The target is the tail assembly chaperone.

Target sequence: MARLSAPQVLVLVEQPGSDDLTEYTVQTDNRDAIQWDVSRGRRGWPRFDEAPMLYMTFLAWHAMHRTGATRQSFDEFMAAAVEVKVLDQDGNAVDPADATADDVLANPTQPAAVTG

Starting minibinder sequence: MSFRSAIAQFLRDLRRGRYSERELRDFMRDLRREYRREGRSFGEILDTLERQLLYIVRNGGRAINNQQLFILYLIFNLYPEILDFARDYFRRRR

The predicted pose of the binder on its target:
Amino acid sequence: MARLSAPQVLVLVEQPGSDDLTEYTVQTDNRDAIQWDVSRGRRGWPRFDEAPMLYMTFLAWHAMHRTGATRQSFDEFMAAAVEVKVLDQDGNAVDPADATADDVLANPTQPAAVTG
Amino acid sequence: MSFRSAIAQFLRDLRRGRYSERELRDFMRDLRREYRREGRSFGEILDTLERQLLYIVRNGGRAINNQQLFILYLIFNLYPEILDFARDYFRRRR
Repeated sequence: MARLSAPQVLVLVEQPGSDDLTEYTVQTDNRDAIQWDVSRGRRGWPRFDEAPMLYMTFLAWHAMHRTGATRQSFDEFMAAAVEVKVLDQDGNAVDPADATADDVLANPTQPAAVTG
Repeated sequence: MSFRSAIAQFLRDLRRGRYSERELRDFMRDLRREYRREGRSFGEILDTLERQLLYIVRNGGRAINNQQLFILYLIFNLYPEILDFARDYFRRRR
């Protein structure tokens, strides 16, 4: 297993004193994931499957903070992050609706259609 | 086959009973070992993955709710090497 994969997260951040939103595409890495594990345990935050948006927002913030892209604290960043999405390998945002469109949810014995 | 389709196929295989709960636990143990060997620590994420996959195996044939599917979709897109490892792992288990 030679590839070190690292998530990209898209965040839409509200700027102070403005109606303008800034879009960031944030490359995260293992350092951000480790810090989530540490911070969640220390802060008593919900598990990933209970609060996936918190997880993704934290990864983006931590990566932006360590690279100097934001000077906001996590609490300030979280309050300003109006949208967060993970990007797939093709650079497309992963959407909950996309998951429900898959036939994984379908009963294997139910016909999709006889012909189209 | 697209990456999304590969995720869907893996989850369908689990749902249809292709892999036992024991096989899945062995896979997760080996996945955790590989992460430790590479100096990575995704304990909470891997714990979540295991819980969700075991739920599917234990409840095969039942509908998974949209939140569970979304969580799995997120994990595999956040860490796509996990799916590659799974496909290689289960291919090798003759």

Every structure and binding outcome described here is predicted by computation, and none has been measured.

## Mutant 1

The binder receives R4L, I45F and L78R. In helix 1, R4 contacts target D98 and D102, while I45 in helix 3 and L78 in helix 4 share target F48 and Y55. The combination is predicted to be severely damaging, so the starting design remains the incumbent. No reliable binding mode emerges. Placing a charge against hydrophobic residues with L78R is a plausible cause, but the edits cannot be separated.

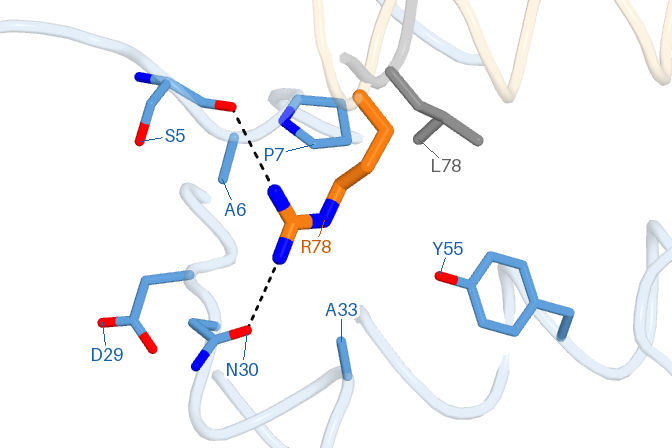
L78R near target P7 and Y55, with the old side chain gray, the new one orange and target residues blue. Only one of the repeated predictions is pictured each time, with dashes for its possible hydrogen bonds; the text counts only contacts that most of the models share.

## Mutant 2

L78M alone replaces the leucine lying against target P7, F48, Y55 and V86. This mutant comes out ahead in the prediction and becomes the incumbent. Methionine keeps the same partners, which suggests that its flexible, unbranched chain fits this hydrophobic patch better.

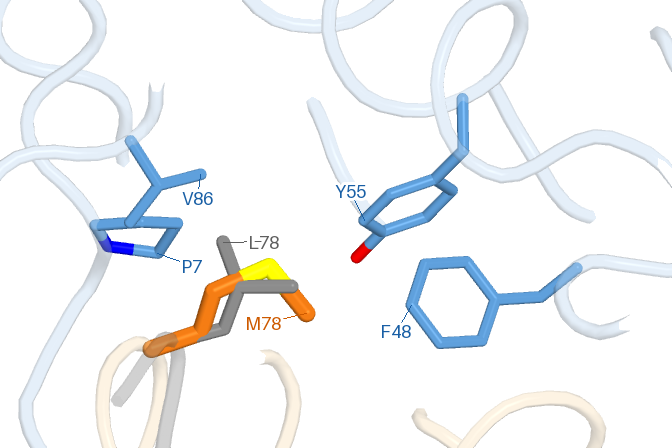
L78M among target P7, F48, Y55 and V86.

## Mutant 3

A8L in helix 1 accompanies E44D in helix 3. A8 grazes target V104; E44 engages target W36, R40, R47 and F48 but lies near the target's acidic D37. The pair is computed to be favorable and is carried forward. L8 makes little contact. D44 keeps the glutamate's partners and gains a backbone hydrogen bond to target D37. The shorter acid may ease charge repulsion, although its effect is not isolated.

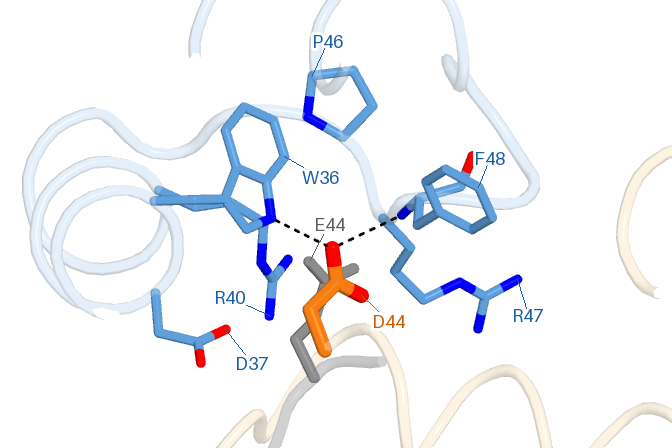
E44D beside target W36, D37, R40 and F48.

## Mutant 4

F70Y adds a hydroxyl to a helix 4 ring that rests on target P96. The edit is computed to be unfavorable and is dropped. Y70 additionally reaches target V94 and D95, but binder G43 and D44 lose hydrogen bonds to target D37, and D44 also to target W36. These distant losses may outweigh the local gain.

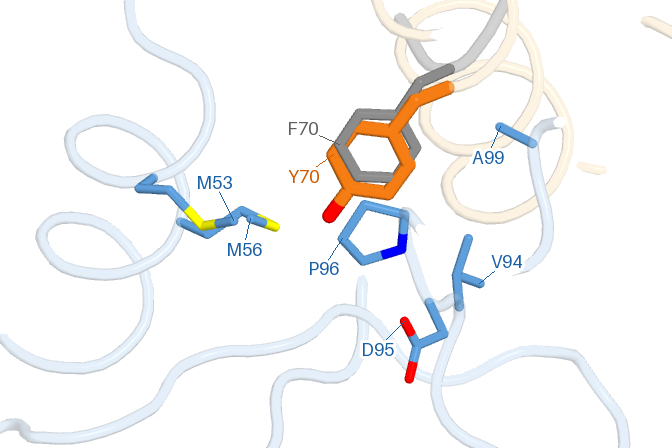
F70Y with target V94, D95 and P96.

## Mutant 5

R4H replaces the helix 1 arginine that hydrogen-bonds to the backbone of target D98. The mutant falls far behind the incumbent in the prediction. Histidine only brushes target A99, the binder shifts, and hydrogen bonds to target W36 and D37 disappear. Arginine's reach probably helps hold the binder in position.

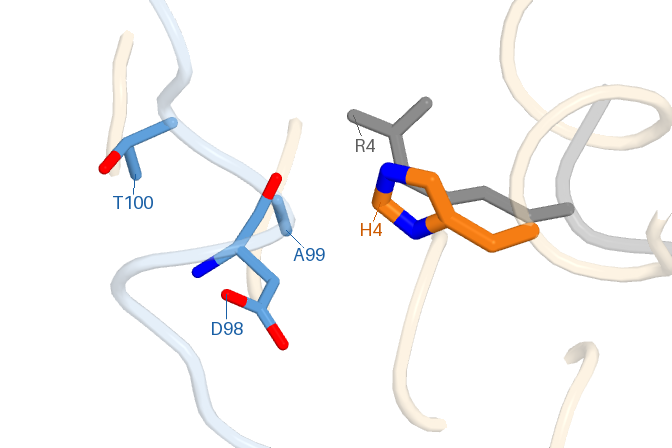
R4H near target D98, A99 and T100.

## Mutant 6

L11A, I45V and F70L shrink side chains in helices 1, 3 and 4. L11 touches target L105, I45 target F48 and Y55, and F70 target P96. The set is predicted to be tolerated, without displacing the incumbent. A11 meets target V104, V45 retains only target Y55, and L70 still covers target P96. These sites seem to accept smaller nonpolar groups.

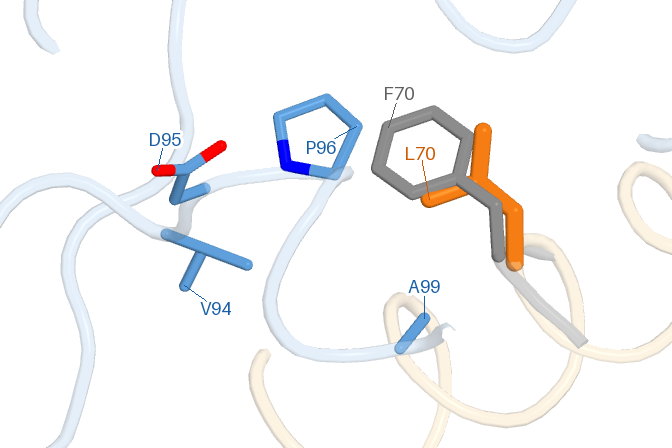
F70L beside target V94, P96 and A99.

## Mutant 7

D44Q neutralizes the aspartate bonded to target W36 and R40, while L74M alters a helix 4 contact with target F48 and M56. The result is computed to be strongly unfavorable, and the incumbent stands. The binder can no longer be placed reliably. Losing the salt bridge to target R40 could explain this, though L74M may contribute.

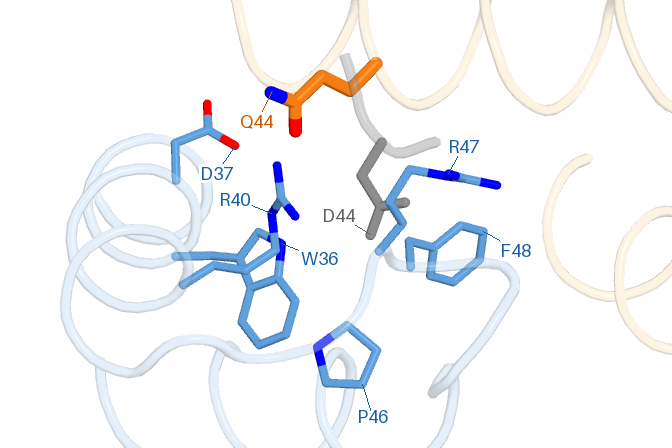
D44Q with target W36, D37 and R40.

## Mutant 8

L69Y enlarges a helix 4 residue that sits against target A99 and T100. The prediction puts it about level with the incumbent, which is retained. Tyrosine contacts target T100, A101 and V104, apparently trading one patch for another of similar value.

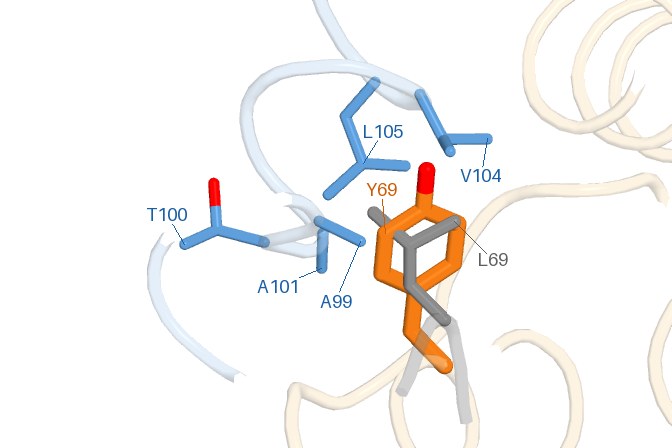
L69Y near target A99, T100, A101 and V104.

## Mutant 9

D44G removes the side chain that engages target W36, R40, R47 and F48, and Y73Q replaces a helix 4 ring touching target V94, D98 and A99. Together they are predicted to be highly damaging, and neither is kept. G44 has only a faint contact with target D37, and Q73 retains just target A99. Either loss could account for the decline.

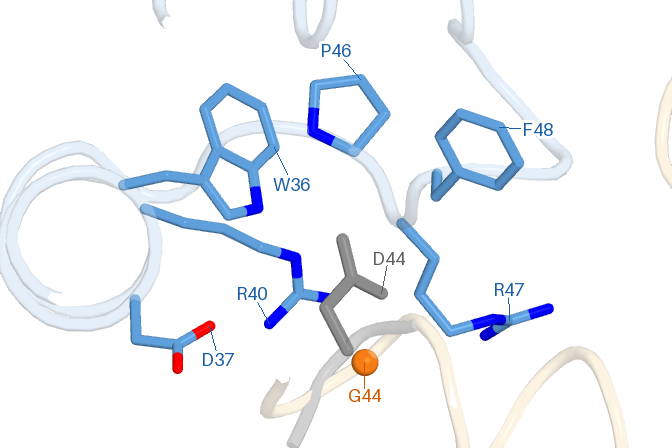
D44G amid target W36, R40, R47 and F48.

## Mutant 10

I64F changes a binder loop residue that skims target A101 and L105. It is computed to be roughly neutral, so the incumbent stays. Phenylalanine settles against target V104, but extra hydrophobic contact at this margin seems to add little.

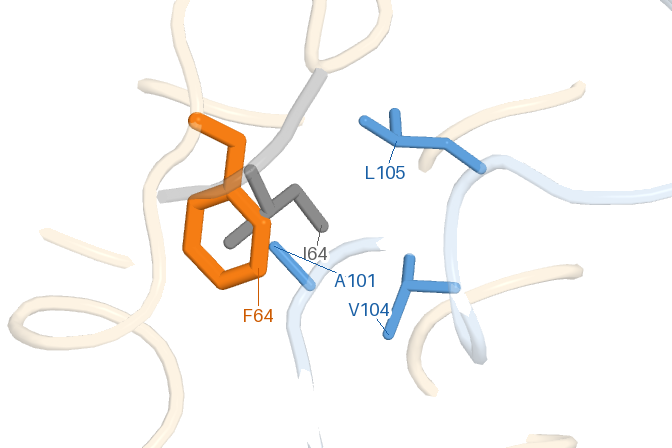
I64F beside target A101, V104 and L105.

## Mutant 11

E38Q, F70Y and E81D are made together. E38 in helix 2 has no lasting target contact, F70 touches target P96, and E81 in helix 5 meets target L4 and hydrogen-bonds to target S5. The trio is predicted to be advantageous and gives the new incumbent.

Q38 remains unengaged, Y70 adds target P52, and D81 only grazes target R3 and S5. These contacts do not clearly explain the gain. Since F70Y alone is unfavorable in mutant 4, either its effect depends on the other edits or they compensate for it.

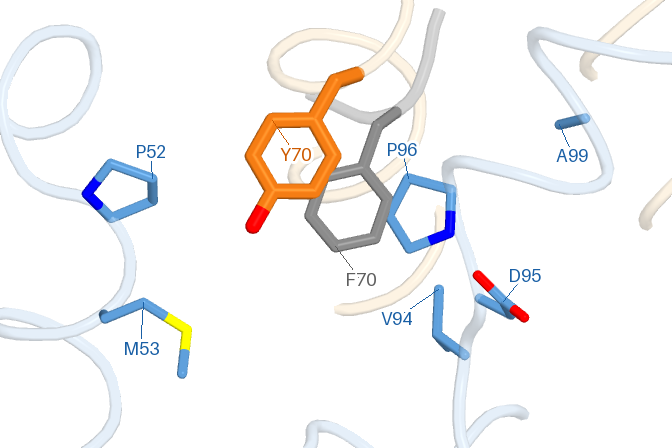
F70Y with target P52, V94 and P96.

## Mutant 12

The edits are Y70F, Y73M and D81Q. Y70 spans target P52 and P96, Y73 covers target V94 and A99, and D81 lies loosely by target R3 and S5. This mutant comes out far behind in the prediction and is discarded. Q81 gains hydrogen bonds to target R3 and S5, but F70 loses target P52 and M73 loses target V94. The binder also shifts, parting its G39 and R40 from target N30. The new bonds apparently cannot offset these losses.

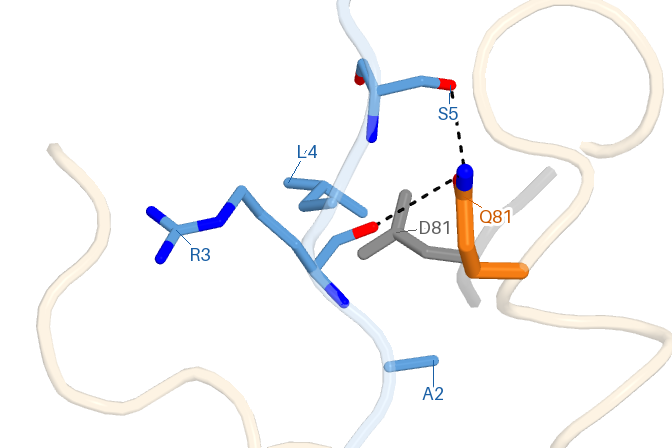
D81Q alongside target R3, L4 and S5.

## Mutant 13

L8V and R15E alter helix 1 residues that brush target A99 and N107, respectively. Y79A truncates a loop tyrosine that rests on target A6 and P7 and hydrogen-bonds to target Y55. The set is predicted to be damaging and is not adopted. V8 gains target D103 and V104, E15 makes scant contact, and A79 has no steady partner. Loss of the tyrosine is a likely, though unproven, cause.

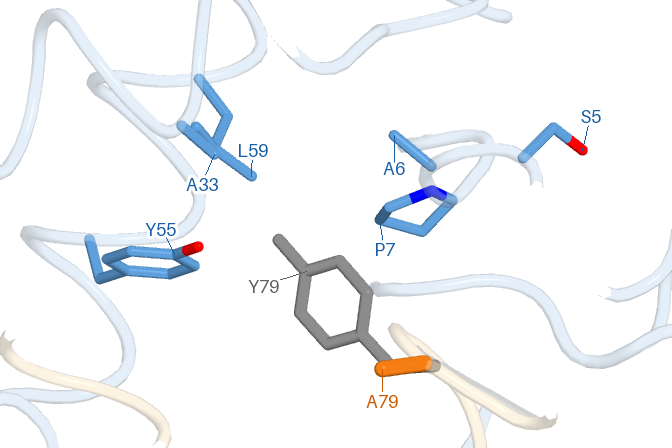
Y79A near target A6, P7 and Y55.

## Mutant 14

S41R, T48A and D88E are combined. Loop residue S41 hydrogen-bonds to target N30 and D37, T48 in helix 3 touches target D49, and D88 in helix 5 has no steady partner. The edits are predicted to be tolerated, leaving the incumbent in place. R41 hardly engages target D37, but binder A48 adds target F48 and binder F42 meets target N30 and A33, perhaps balancing the loss.

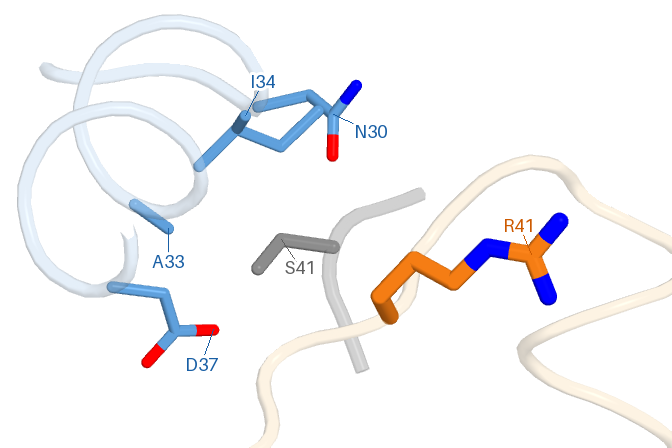
S41R with target N30, A33, I34 and D37.

## Mutant 15

S41E and D44E place glutamates where both original residues hydrogen-bond to target D37, the aspartate through a backbone bond. The pair is computed to be highly unfavorable and is rejected. E41 keeps only a backbone bond to target N30. E44 lacks the salt bridge to target R40 and brings its charge close to target D37. Repulsion is a reasonable inference, consistent with mutant 3.

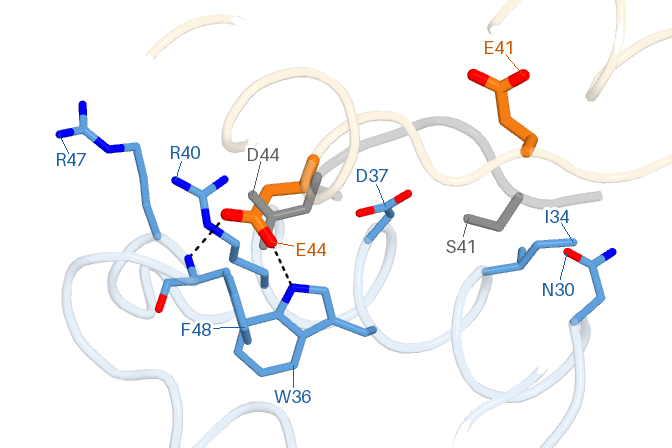
D44E and S41E around target N30, D37 and R40.

## Mutant 16

R16N changes a helix 1 residue with no regular target contact. It comes with I45R, at a contact with target F48 and Y55, and I71F, at a helix 4 contact with target F48, D49 and P52. In the prediction the mutant lands far behind the incumbent. R45 gains a salt bridge to target D37 and a hydrogen bond to target Y55, yet F71 loses target F48 and binder D44 no longer nestles against target W36. The bulkier side chains may disturb the central packing.

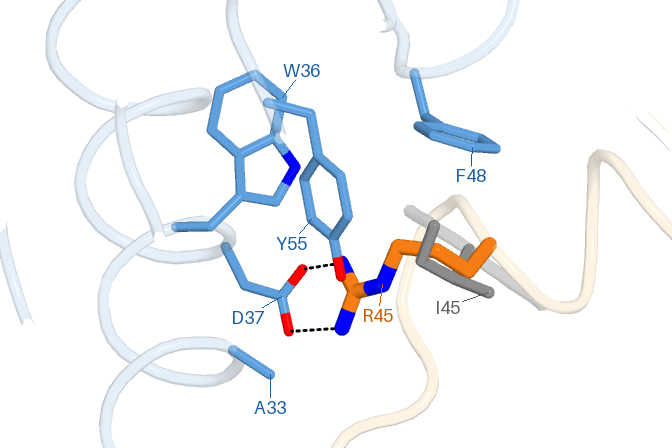
I45R among target D37, F48 and Y55.

## Mutant 17

Q38F, Y70F and Y79Q replace an unengaged glutamine, the tyrosine on target P52 and P96, and the tyrosine on target A6, P7 and Y55. The combination is predicted to be severely damaging, and the incumbent holds. F38 reaches target A2 and L4, F70 loses target P52, and Q79 trades the ring's contacts for a hydrogen bond to the backbone of target S5. Losing either tyrosine may be responsible.

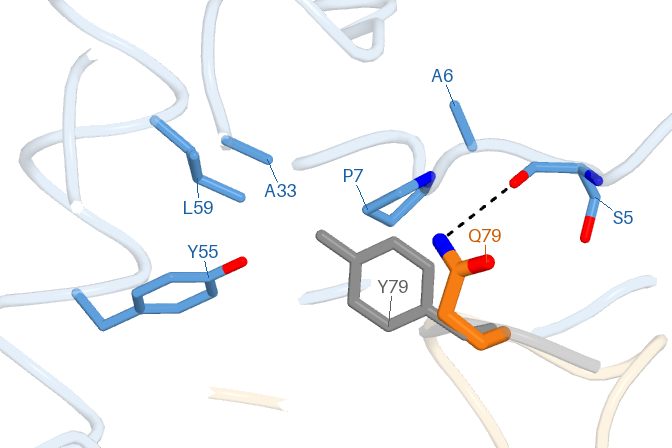
Y79Q beside target S5, P7 and Y55.

## The resulting design

The best design is mutant 11, carrying A8L, E38Q, E44D, F70Y, L78M and E81D. It comes out far ahead of the start in the prediction, with a confidently modelled interface.

Final sequence: MSFRSAILQFLRDLRRGRYSERELRDFMRDLRREYRRQGRSFGDILDTLERQLLYIVRNGGRAINNQQLYILYLIFNMYPDILDFARDYFRRRR

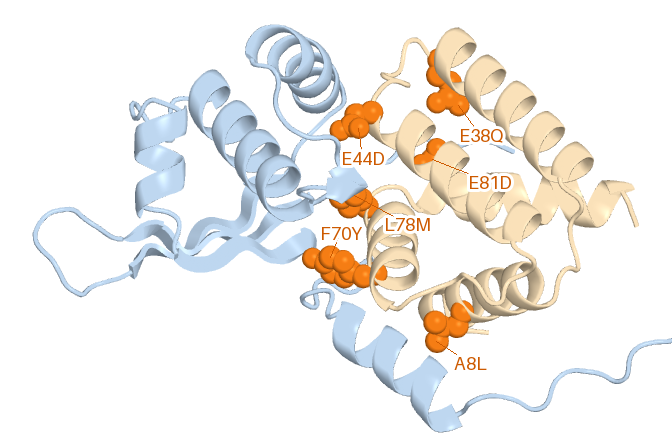
The final complex, with the target pale blue, the binder pale orange and side chains that differ from the start as orange spheres.

The predictions favor a hydrophobic center in which binder I45, I71, L74, I75 and M78 surround target F48. Methionine at 78 is the only improvement shown by a single edit. Beside this center, they favor a short acid at binder position 44, pairing with target R40 and hydrogen-bonding to target W36, although that evidence comes from combined edits.

Around these sites, the favored binder has arginine at 4 to reach target D102, R51 and Q52 to bond with target D49, and tyrosines at 73 and 79 to cover target V94 and P7, respectively. Tyrosine at 70 appears in a favorable mutant only alongside E38Q and E81D. Binder positions 64 and 69 accept aromatic rings without clear benefit.

The predictions disfavor histidine at 4, as well as combinations that put arginine at 45 or 78, strip the charge from 44, crowd target D37 with glutamates, or remove the ring at 73 or 79. New peripheral contacts are not expected to strengthen binding when they come at the expense of the central packing or the hydrogen bonds of binder residues 39 to 44.